The target is an Oscillospiraceae ribbon-helix-helix domain protein, the antitoxin component of a toxin-antitoxin system. The site considered here is a helical surface with an adjoining loop, carrying both hydrophobic and charged side chains.

Target sequence: MNNPVTTREWIGRRRLRASVDRTLGVKVPKAVFDEAEAYARRKMAFQNEVLGLDRGDEYLKLLIPDVIREMALAARYDGRRATA

Starting antibody Fv: VH: QVKLVESGGGVVQPGRSLRLSCEASGFDATEFNGHWVRQAPGKGLEWVAVITKGGTLKYYADSVKGRFTISRDNSKNTVFMQMDSLRAEDTAVYYCHRQYATPNSVIEYWGQGTLVTVSS VL: DIQMTQSPSTLSASVGDRVTITCRASQSIDDFLAWYQQKAGKAPKLLIYKASNLQSGVPSRFSGSGSETDFTLTISSLQPDDVATYYCQQAYFGTFTFGQGTKVEIK

Co-folded model of the target and the binder:
């Protein structure tokens, strides 16, 4: 419970979620944020591991809002395809 | 002397399988990502697959997903590609490409390619 | 997959000319774009990585610019050794799609 690395991660994730809500201007539901965070972290891992970049939480603050916007657009697009 | 040597190409009928190998020498390839890139006769380059240096992540082009499997054996400095259910459109020269990247530099090596012909 | 569209498909120019090749991505790829040179019968060679970084050993007449969806490779003064086909490649996430290539010839 009192692992400094675990504590730092927990604080970092709270700050990240708050930053995402601020950027989008809404309180993002937890399920939406968790899905977007997981996708964004896989994308960041690809860029770090394959391209040799050193991206961290500052990049995620930019990437997670974009992922949430893409998720919303994809849901709208899939609805159109379902009715066409 | 740095060298990448592809092998395992040949002429096969549609529906058959081939296994490509890419053996590295003259450098420590265990720190490099492994790619396969193909080029059909008279056509452009098409990226096919990548395996990360740790072997933990693998990605494929949509055109080969489910049919091709990339792998690596670091004890042999070798990257492989198992190609199943081959089709005529898989006919190409297959290049091995190894890449090591940091934020400020890229080191890369290419093999000379191995020809795969899928024909009735 | 992210599609990469190069223009022109073929380009003829004189020695000493400034040559410009463009590459457009079907979605934003930030600056995760590489340029490769391929001479007939040879494996490709990396020229530019991350849109604008010149690879070690590549002549300074080559340069890259752009971001997001629109990218440019420039050869400031075309040389006979530059006769080749040039490819852009995105490395954004999960795939490494090449453009269709631009063949550069000397008149």
């Amino acid at each position: 419970m009192n692992n400094p690395v675990t504590t730092r991660e927990w604080i970092g994730r709270r700050r990240l979620r708050a930053s995402v809500d601020r950027t989008l201007g809404v309180k993002v539901p937890k399920a939406v944020f968790d899905e977007a965070e997981a996708y964004a972290r896989r994308k960041m891992a690809f860029q770090n591991e394959v391209l040799g970049l050193d991206r961290g939480d500052e990049y995620l603050k930019l990437l997670i809002p974009d992922v949430i916007r893409e998720m919303a657009l994809a849901a709208r697009y899939d609805g159109r395809r379902a009715t066409a | 002397q740095v060298k990448l040597v592809e092998s395992g190409g040949g002429v096969v009928q549609p529906g058959r399988s081939l296994r490509l190998s890419c053996e590295a020498s003259g450098f420590d390839a265990t720190e490099f990502n492994g790619h396969w890139v193909r080029q059909a006769p008279g056509k452009g380059l098409e990226w096919v697959a990548v395996i990360t240096k740790g072997g933990t992540l693998k990605y494929y082009a949509d055109s080969v997903k489910g049919r091709f499997t990339i792998s690596r054996d670091n004890s042999k400095n070798t990257v492989f590609m198992q190609m199943d259910s081959l089709r005529a459109e898989d006919t190409a020269v297959y290049y091995c490409h190894r890449q090591y990247a940091t934020p400020n530099s890229v080191i890369e090596y290419w093999g000379q390619g191995t020809l795969v012909t899928v024909s009735s | 997959d992210i599609q990469m569209t190069q223009s022109p498909s073929t380009l003829s120019a004189s020695v000493g000319d400034r040559v410009t090749i463009t590459c457009r991505a079907s979605q934003s790829i930030d600056d995760f774009l590489a340029w490769y040179q391929q001479k007939a019968g040879k494996a490709p060679k990396l020229l530019i990585y991350k849109a604008s970084n010149l690879q070690s050993g590549v002549p300074s007449r080559f340069s890259g610019s752009g971001s997001e969806t629109d990218f440019t490779l420039t050869i400031s003064s075309l040389q006979p050794d530059d006769v080749a086909t040039y490819y852009c490649q995105q490395a954004y996430f999960g795939t490494f799609t090449f453009g269709q290539g631009t063949k550069v010839e000397i008149k």

Residues are numbered sequentially along each chain, not by an antibody scheme. Every structure and binding outcome described here comes from computation rather than experiment.

## Mutant 1: light 93

With F to D at light position 93, in CDR-L3, we expect weaker binding than for the starting design, the initial baseline. Neither can be placed reliably on the target, so contacts do not explain the decline.

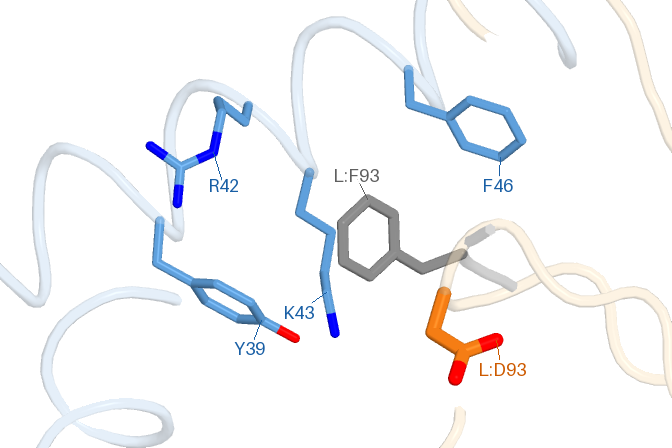
F to D at light 93 is shown with the old side chain gray, the new one orange, and target Y39, R42, K43 and F46 blue. Dashes in these pictures mark polar contacts in a single prediction; the discussion ignores those that don't recur across predictions.

## Mutant 2: heavy 103 and light 50

P to L at heavy position 103 (CDR-H3), with K to Y at light position 50 (CDR-L2), is a predicted loss for binding. The binding mode remains uncertain, and neither substitution can be singled out.

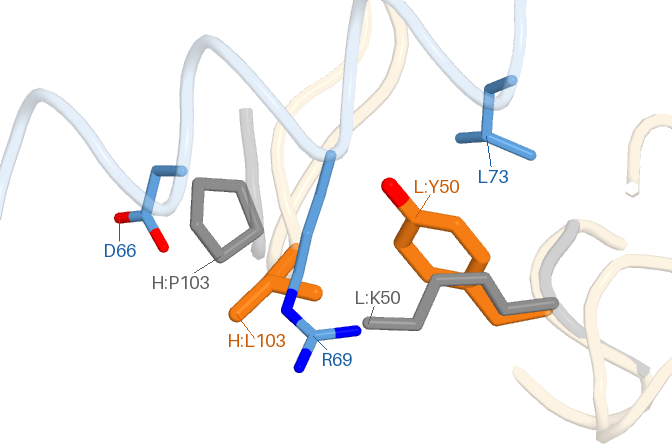
P to L at heavy 103 and K to Y at light 50 appear with target D66, R69 and L73, the old binder overlaid on the new pose.

## Mutant 3: light 32

F to L at light position 32 (CDR-L1) yields a binder predicted to grip the target more firmly than the baseline. A defined pose emerges, with the leucine against target Q47 and L51. The smaller hydrophobic side chain may fit where the ring does not. This mutant becomes the baseline.

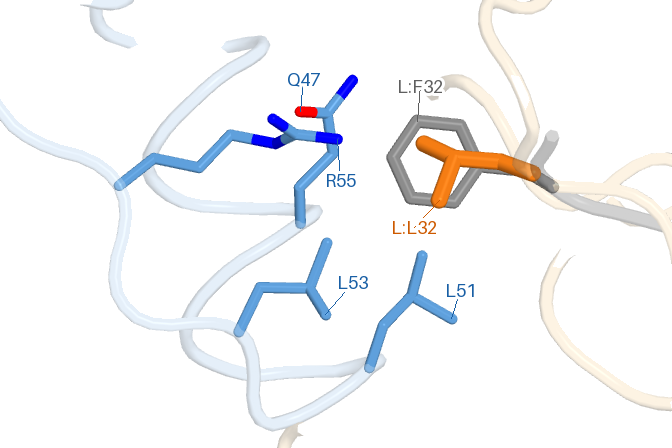
F to L at light 32 is shown with target Q47, L51, L53 and R55.

## Mutant 4: light 93

The substitution is F to T at light position 93, and the predicted outcome is a steep decline. In the baseline, the phenylalanine lies against target Y39, R42, K43 and F46; with threonine, no reliable pose remains. Threonine is probably too small and polar to cover these rings and long side chains.

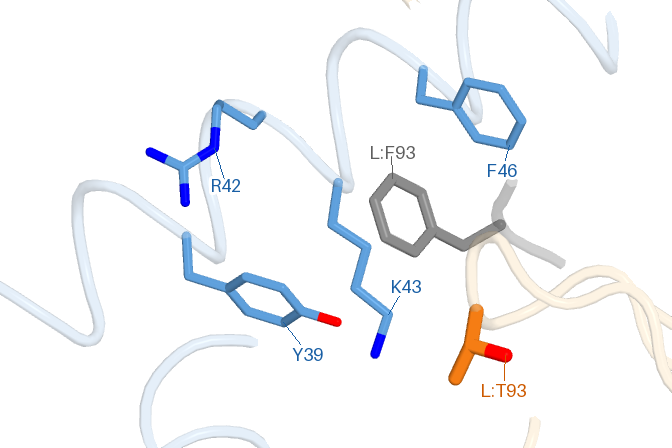
F to T at light 93 is shown with target Y39, R42, K43 and F46.

## Mutant 5: heavy 101

With A to V at heavy position 101 (CDR-H3), the binder is expected to underperform the baseline. Alanine only grazes target L51 and G52, whereas valine packs against them, and light K50 gains contact with target L53. The added contacts do not explain the decline, and alanine stays.

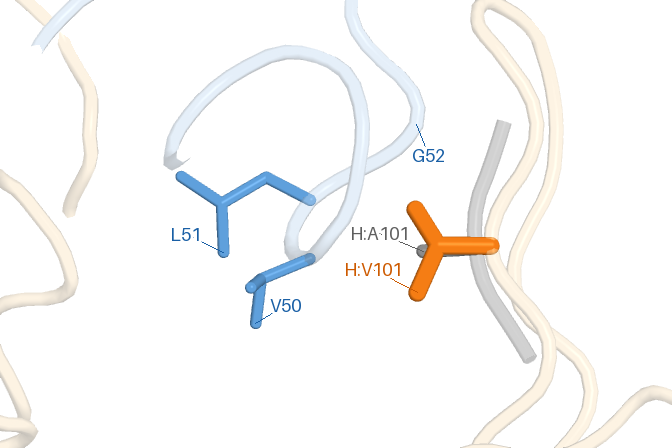
A to V at heavy 101 is shown with target V50, L51 and G52.

## Mutant 6: heavy 57 and 59

For L to K at heavy position 57 with Y to H at heavy position 59, both in CDR-H2, we expect much weaker binding than the baseline's. The original leucine rests on target E49 and the tyrosine on target F46, while the mutant has no dependable pose. Loss of nonpolar surface is a plausible cause, though the substitutions are not separated.

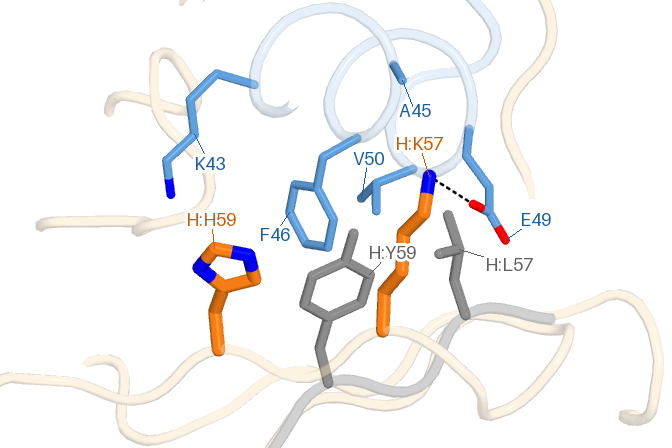
L to K at heavy 57 and Y to H at heavy 59 appear with target K43, A45, F46, E49 and V50.

## Mutant 7: light 30 and 93

D to E at light position 30 (CDR-L1), with F to Y at light position 93, is a predicted gain for binding. Glutamate keeps the aspartate's hydrogen bond to target Y59, packs against that residue and adds a salt bridge to target R55, presumably through its longer reach. Tyrosine contacts the same residues as phenylalanine. Both substitutions enter the baseline.

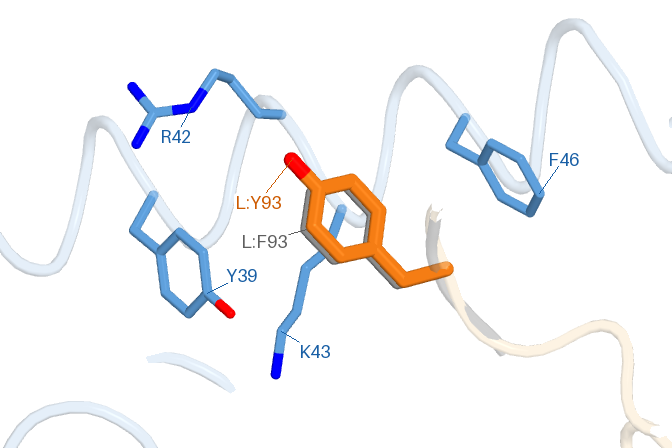
F to Y at light 93 is shown with target Y39, R42, K43 and F46.

## Mutant 8: light 93

Reverting Y to F at light position 93 yields a binder modelled to hold the target about as firmly as the baseline. Either ring sits against target Y39, R42, K43 and F46. The hydroxyl thus seems dispensable, which points to light E30 as the source of the preceding gain. The baseline keeps tyrosine.

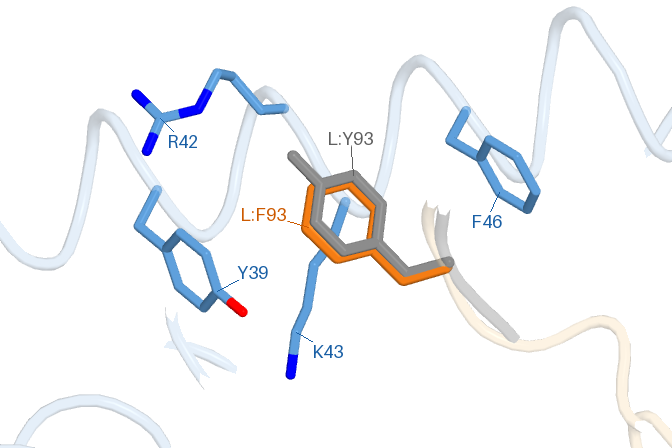
Y to F at light 93 is shown with target Y39, R42, K43 and F46.

## Mutant 9: light 96

The substitution is F to Y at light position 96 (CDR-L3), and predicted binding is essentially unchanged. The ring still meets target F46 and L51 but loses target V50. Among other shifts, heavy N33 moves its hydrogen bond from the backbone of target V50 to that of E49, the heavy K58 backbone bonds to target R42, and light Y93 loses target F46. Gains and losses may cancel, and phenylalanine stays.

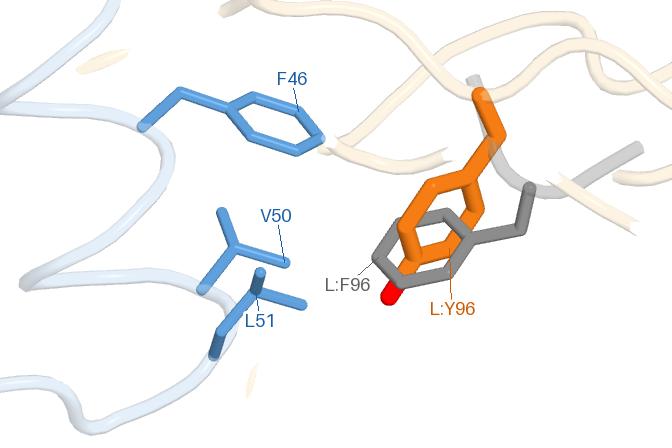
F to Y at light 96 is shown with target F46, V50 and L51.

## Mutant 10: heavy 33 and light 92

With N to I at heavy position 33 (CDR-H1) and Y to F at light position 92 (CDR-L3), the binder is predicted to fall behind the baseline. Isoleucine touches target V50 but cannot make the asparagine's hydrogen bond to its backbone. Light 92 keeps its packing on target K43 and its backbone hydrogen bond to target Q47. The lost bond is the likelier cause, although it is not isolated.

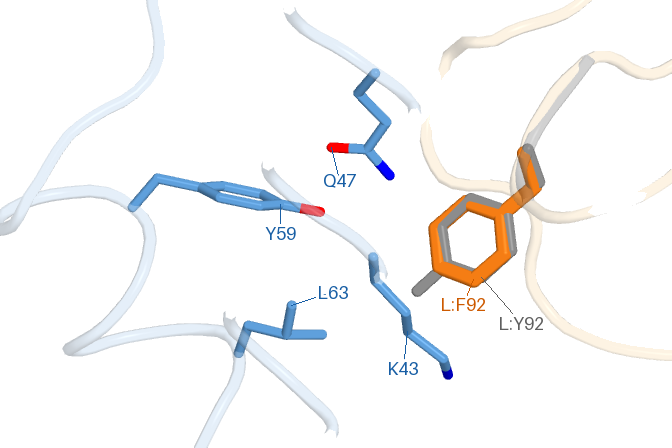
Y to F at light 92 is shown with target K43, Q47, Y59 and L63.

## Mutant 11: heavy 102

For T to W at heavy position 102 (CDR-H3), we expect binding on par with the baseline's. Threonine brushes target L51 and G52, while tryptophan lies against L51 and the two backbones form a hydrogen bond. The closer contact brings no evident benefit, and threonine is retained.

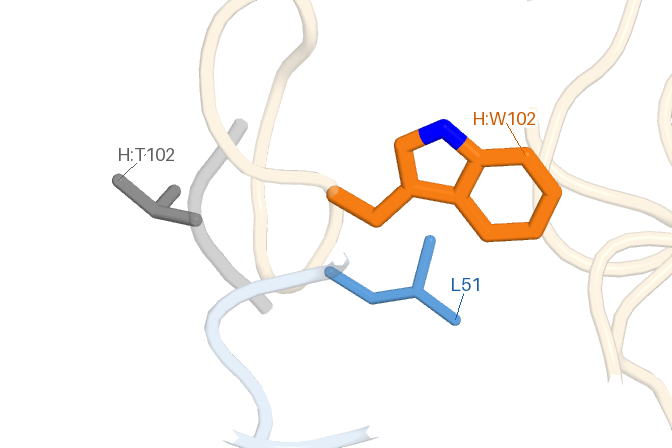
T to W at heavy 102 appears with target L51, the old binder overlaid on the new pose.

## Mutant 12: light 93

Y to Q at light position 93 is a large predicted loss for binding. Packing against target Y39, R42, K43 and F46 gives way to a hydrogen bond with Y39. New contacts from heavy Q99 and A101, to target V50 and L51 respectively, do not compensate. Together with the aspartate and threonine mutants, this suggests that the position needs a broad aromatic face.

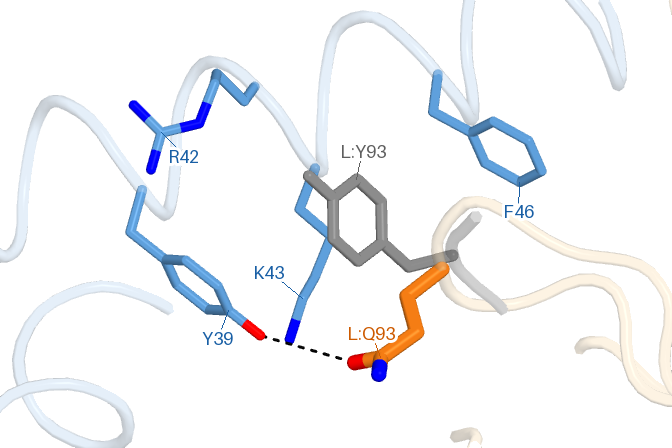
Y to Q at light 93 is shown with target Y39, R42, K43 and F46.

## Mutant 13: heavy 52 and 102

T to R at heavy position 52 (CDR-H2), with T to S at heavy position 102, yields a binder predicted to grip less firmly than the baseline. Arginine replaces marginal contact with target E49 and V50 by packing and a salt bridge to E49. Serine loses the faint contact with target L51, and heavy P103 leaves target L53. The salt bridge may not offset this loosening of CDR-H3, but neither substitution is tested alone.

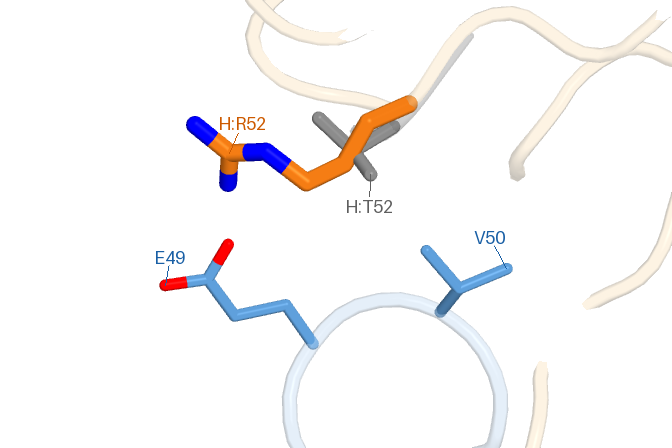
T to R at heavy 52 is shown with target E49 and V50.

## Mutant 14: heavy 33 and light 31

The substitutions are N to L at heavy position 33 and D to V at light position 31 (CDR-L1), and the computed outcome is a sharp decline. Leucine, like isoleucine, trades the hydrogen bond to the target V50 backbone for packing. Valine loses the aspartate's slight contact with target R55, and heavy L57 comes away from target E49. The result again suggests that heavy N33 matters, though removing a negative charge near R55 may also contribute.

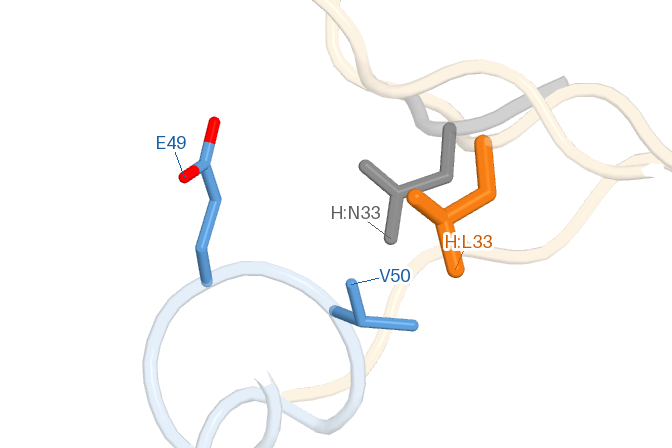
N to L at heavy 33 is shown with target E49 and V50.

## Mutant 15: light 96

With F to I at light position 96, the binder is predicted to outbind the baseline. Phenylalanine presses against target F46, V50 and L51, whereas isoleucine only skims F46 and V50. Meanwhile, heavy N33 adds a hydrogen bond to the target E49 backbone, and heavy P103 reaches target D54. A side chain smaller than either ring may let the heavy loops settle more closely. The substitution is carried forward.

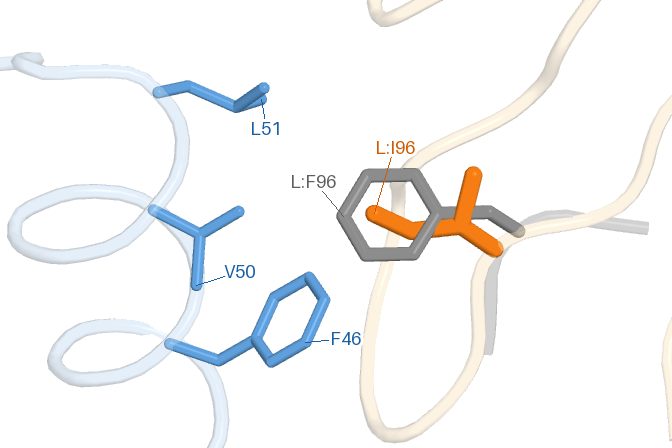
F to I at light 96 is shown with target F46, V50 and L51.

## Mutant 16: light 32 and 92

For L to N at light position 32 with Y to T at light position 92, we expect far weaker binding than the baseline's. Asparagine keeps contact with target L51 but loses target Q47. Threonine retains the backbone hydrogen bond to Q47 but gives up the tyrosine's packing and hydrogen bond with target K43. Heavy-chain contacts also rearrange, with new bonds to target R42 and loss of the heavy N33 bond to target V50. Reduced light-chain packing is a plausible cause, with each substitution's share unknown.

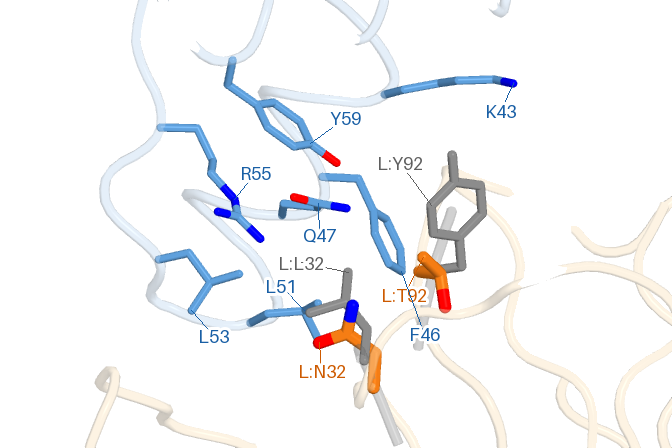
L to N at light 32 and Y to T at light 92 appear with target K43, F46, Q47, L51, L53, R55 and Y59.

## The resulting design

The best design is mutant 15, predicted to bind far better than the start, with moderate confidence in the modelled interface. Its substitutions all lie in the light chain: D to E at position 30, F to L at 32, F to Y at 93 and F to I at 96.

Final sequence: VH: QVKLVESGGGVVQPGRSLRLSCEASGFDATEFNGHWVRQAPGKGLEWVAVITKGGTLKYYADSVKGRFTISRDNSKNTVFMQMDSLRAEDTAVYYCHRQYATPNSVIEYWGQGTLVTVSS VL: DIQMTQSPSTLSASVGDRVTITCRASQSIEDLLAWYQQKAGKAPKLLIYKASNLQSGVPSRFSGSGSETDFTLTISSLQPDDVATYYCQQAYYGTITFGQGTKVEIK

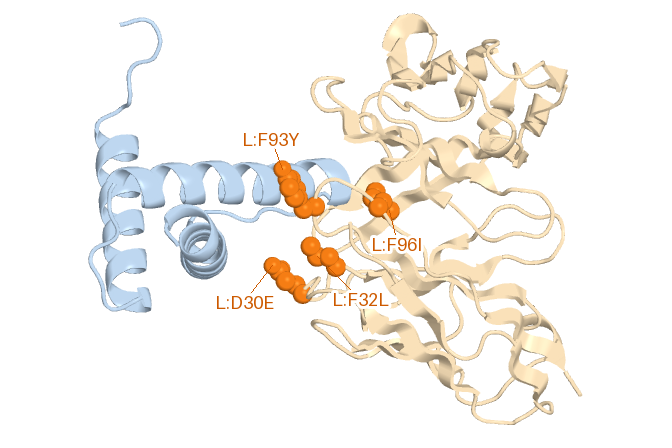
The whole final complex is shown with the target pale blue, the binder pale orange and side chains that differ from the start as orange spheres.

In the light chain, the predictions favor an aromatic residue, F or Y, at position 93 against target Y39, R42, K43 and F46. They also favor glutamate at light 30 to reach target R55 and Y59, leucine at light 32 against target Q47 and L51, and isoleucine rather than a ring at light 96. Support for other positions comes only from paired substitutions. These favor keeping light Y92 on target K43, heavy N33 bonded to the backbone of target E49 and V50, heavy L57 on target E49, and heavy Y59 on target F46 and V50.

The predictions argue most clearly against non-aromatic polar residues at light 93, and more tentatively against aliphatic residues at heavy 33. Extra contact is not sufficient in itself, since larger side chains at heavy 101 and 102 touch more of the target without improving predicted binding.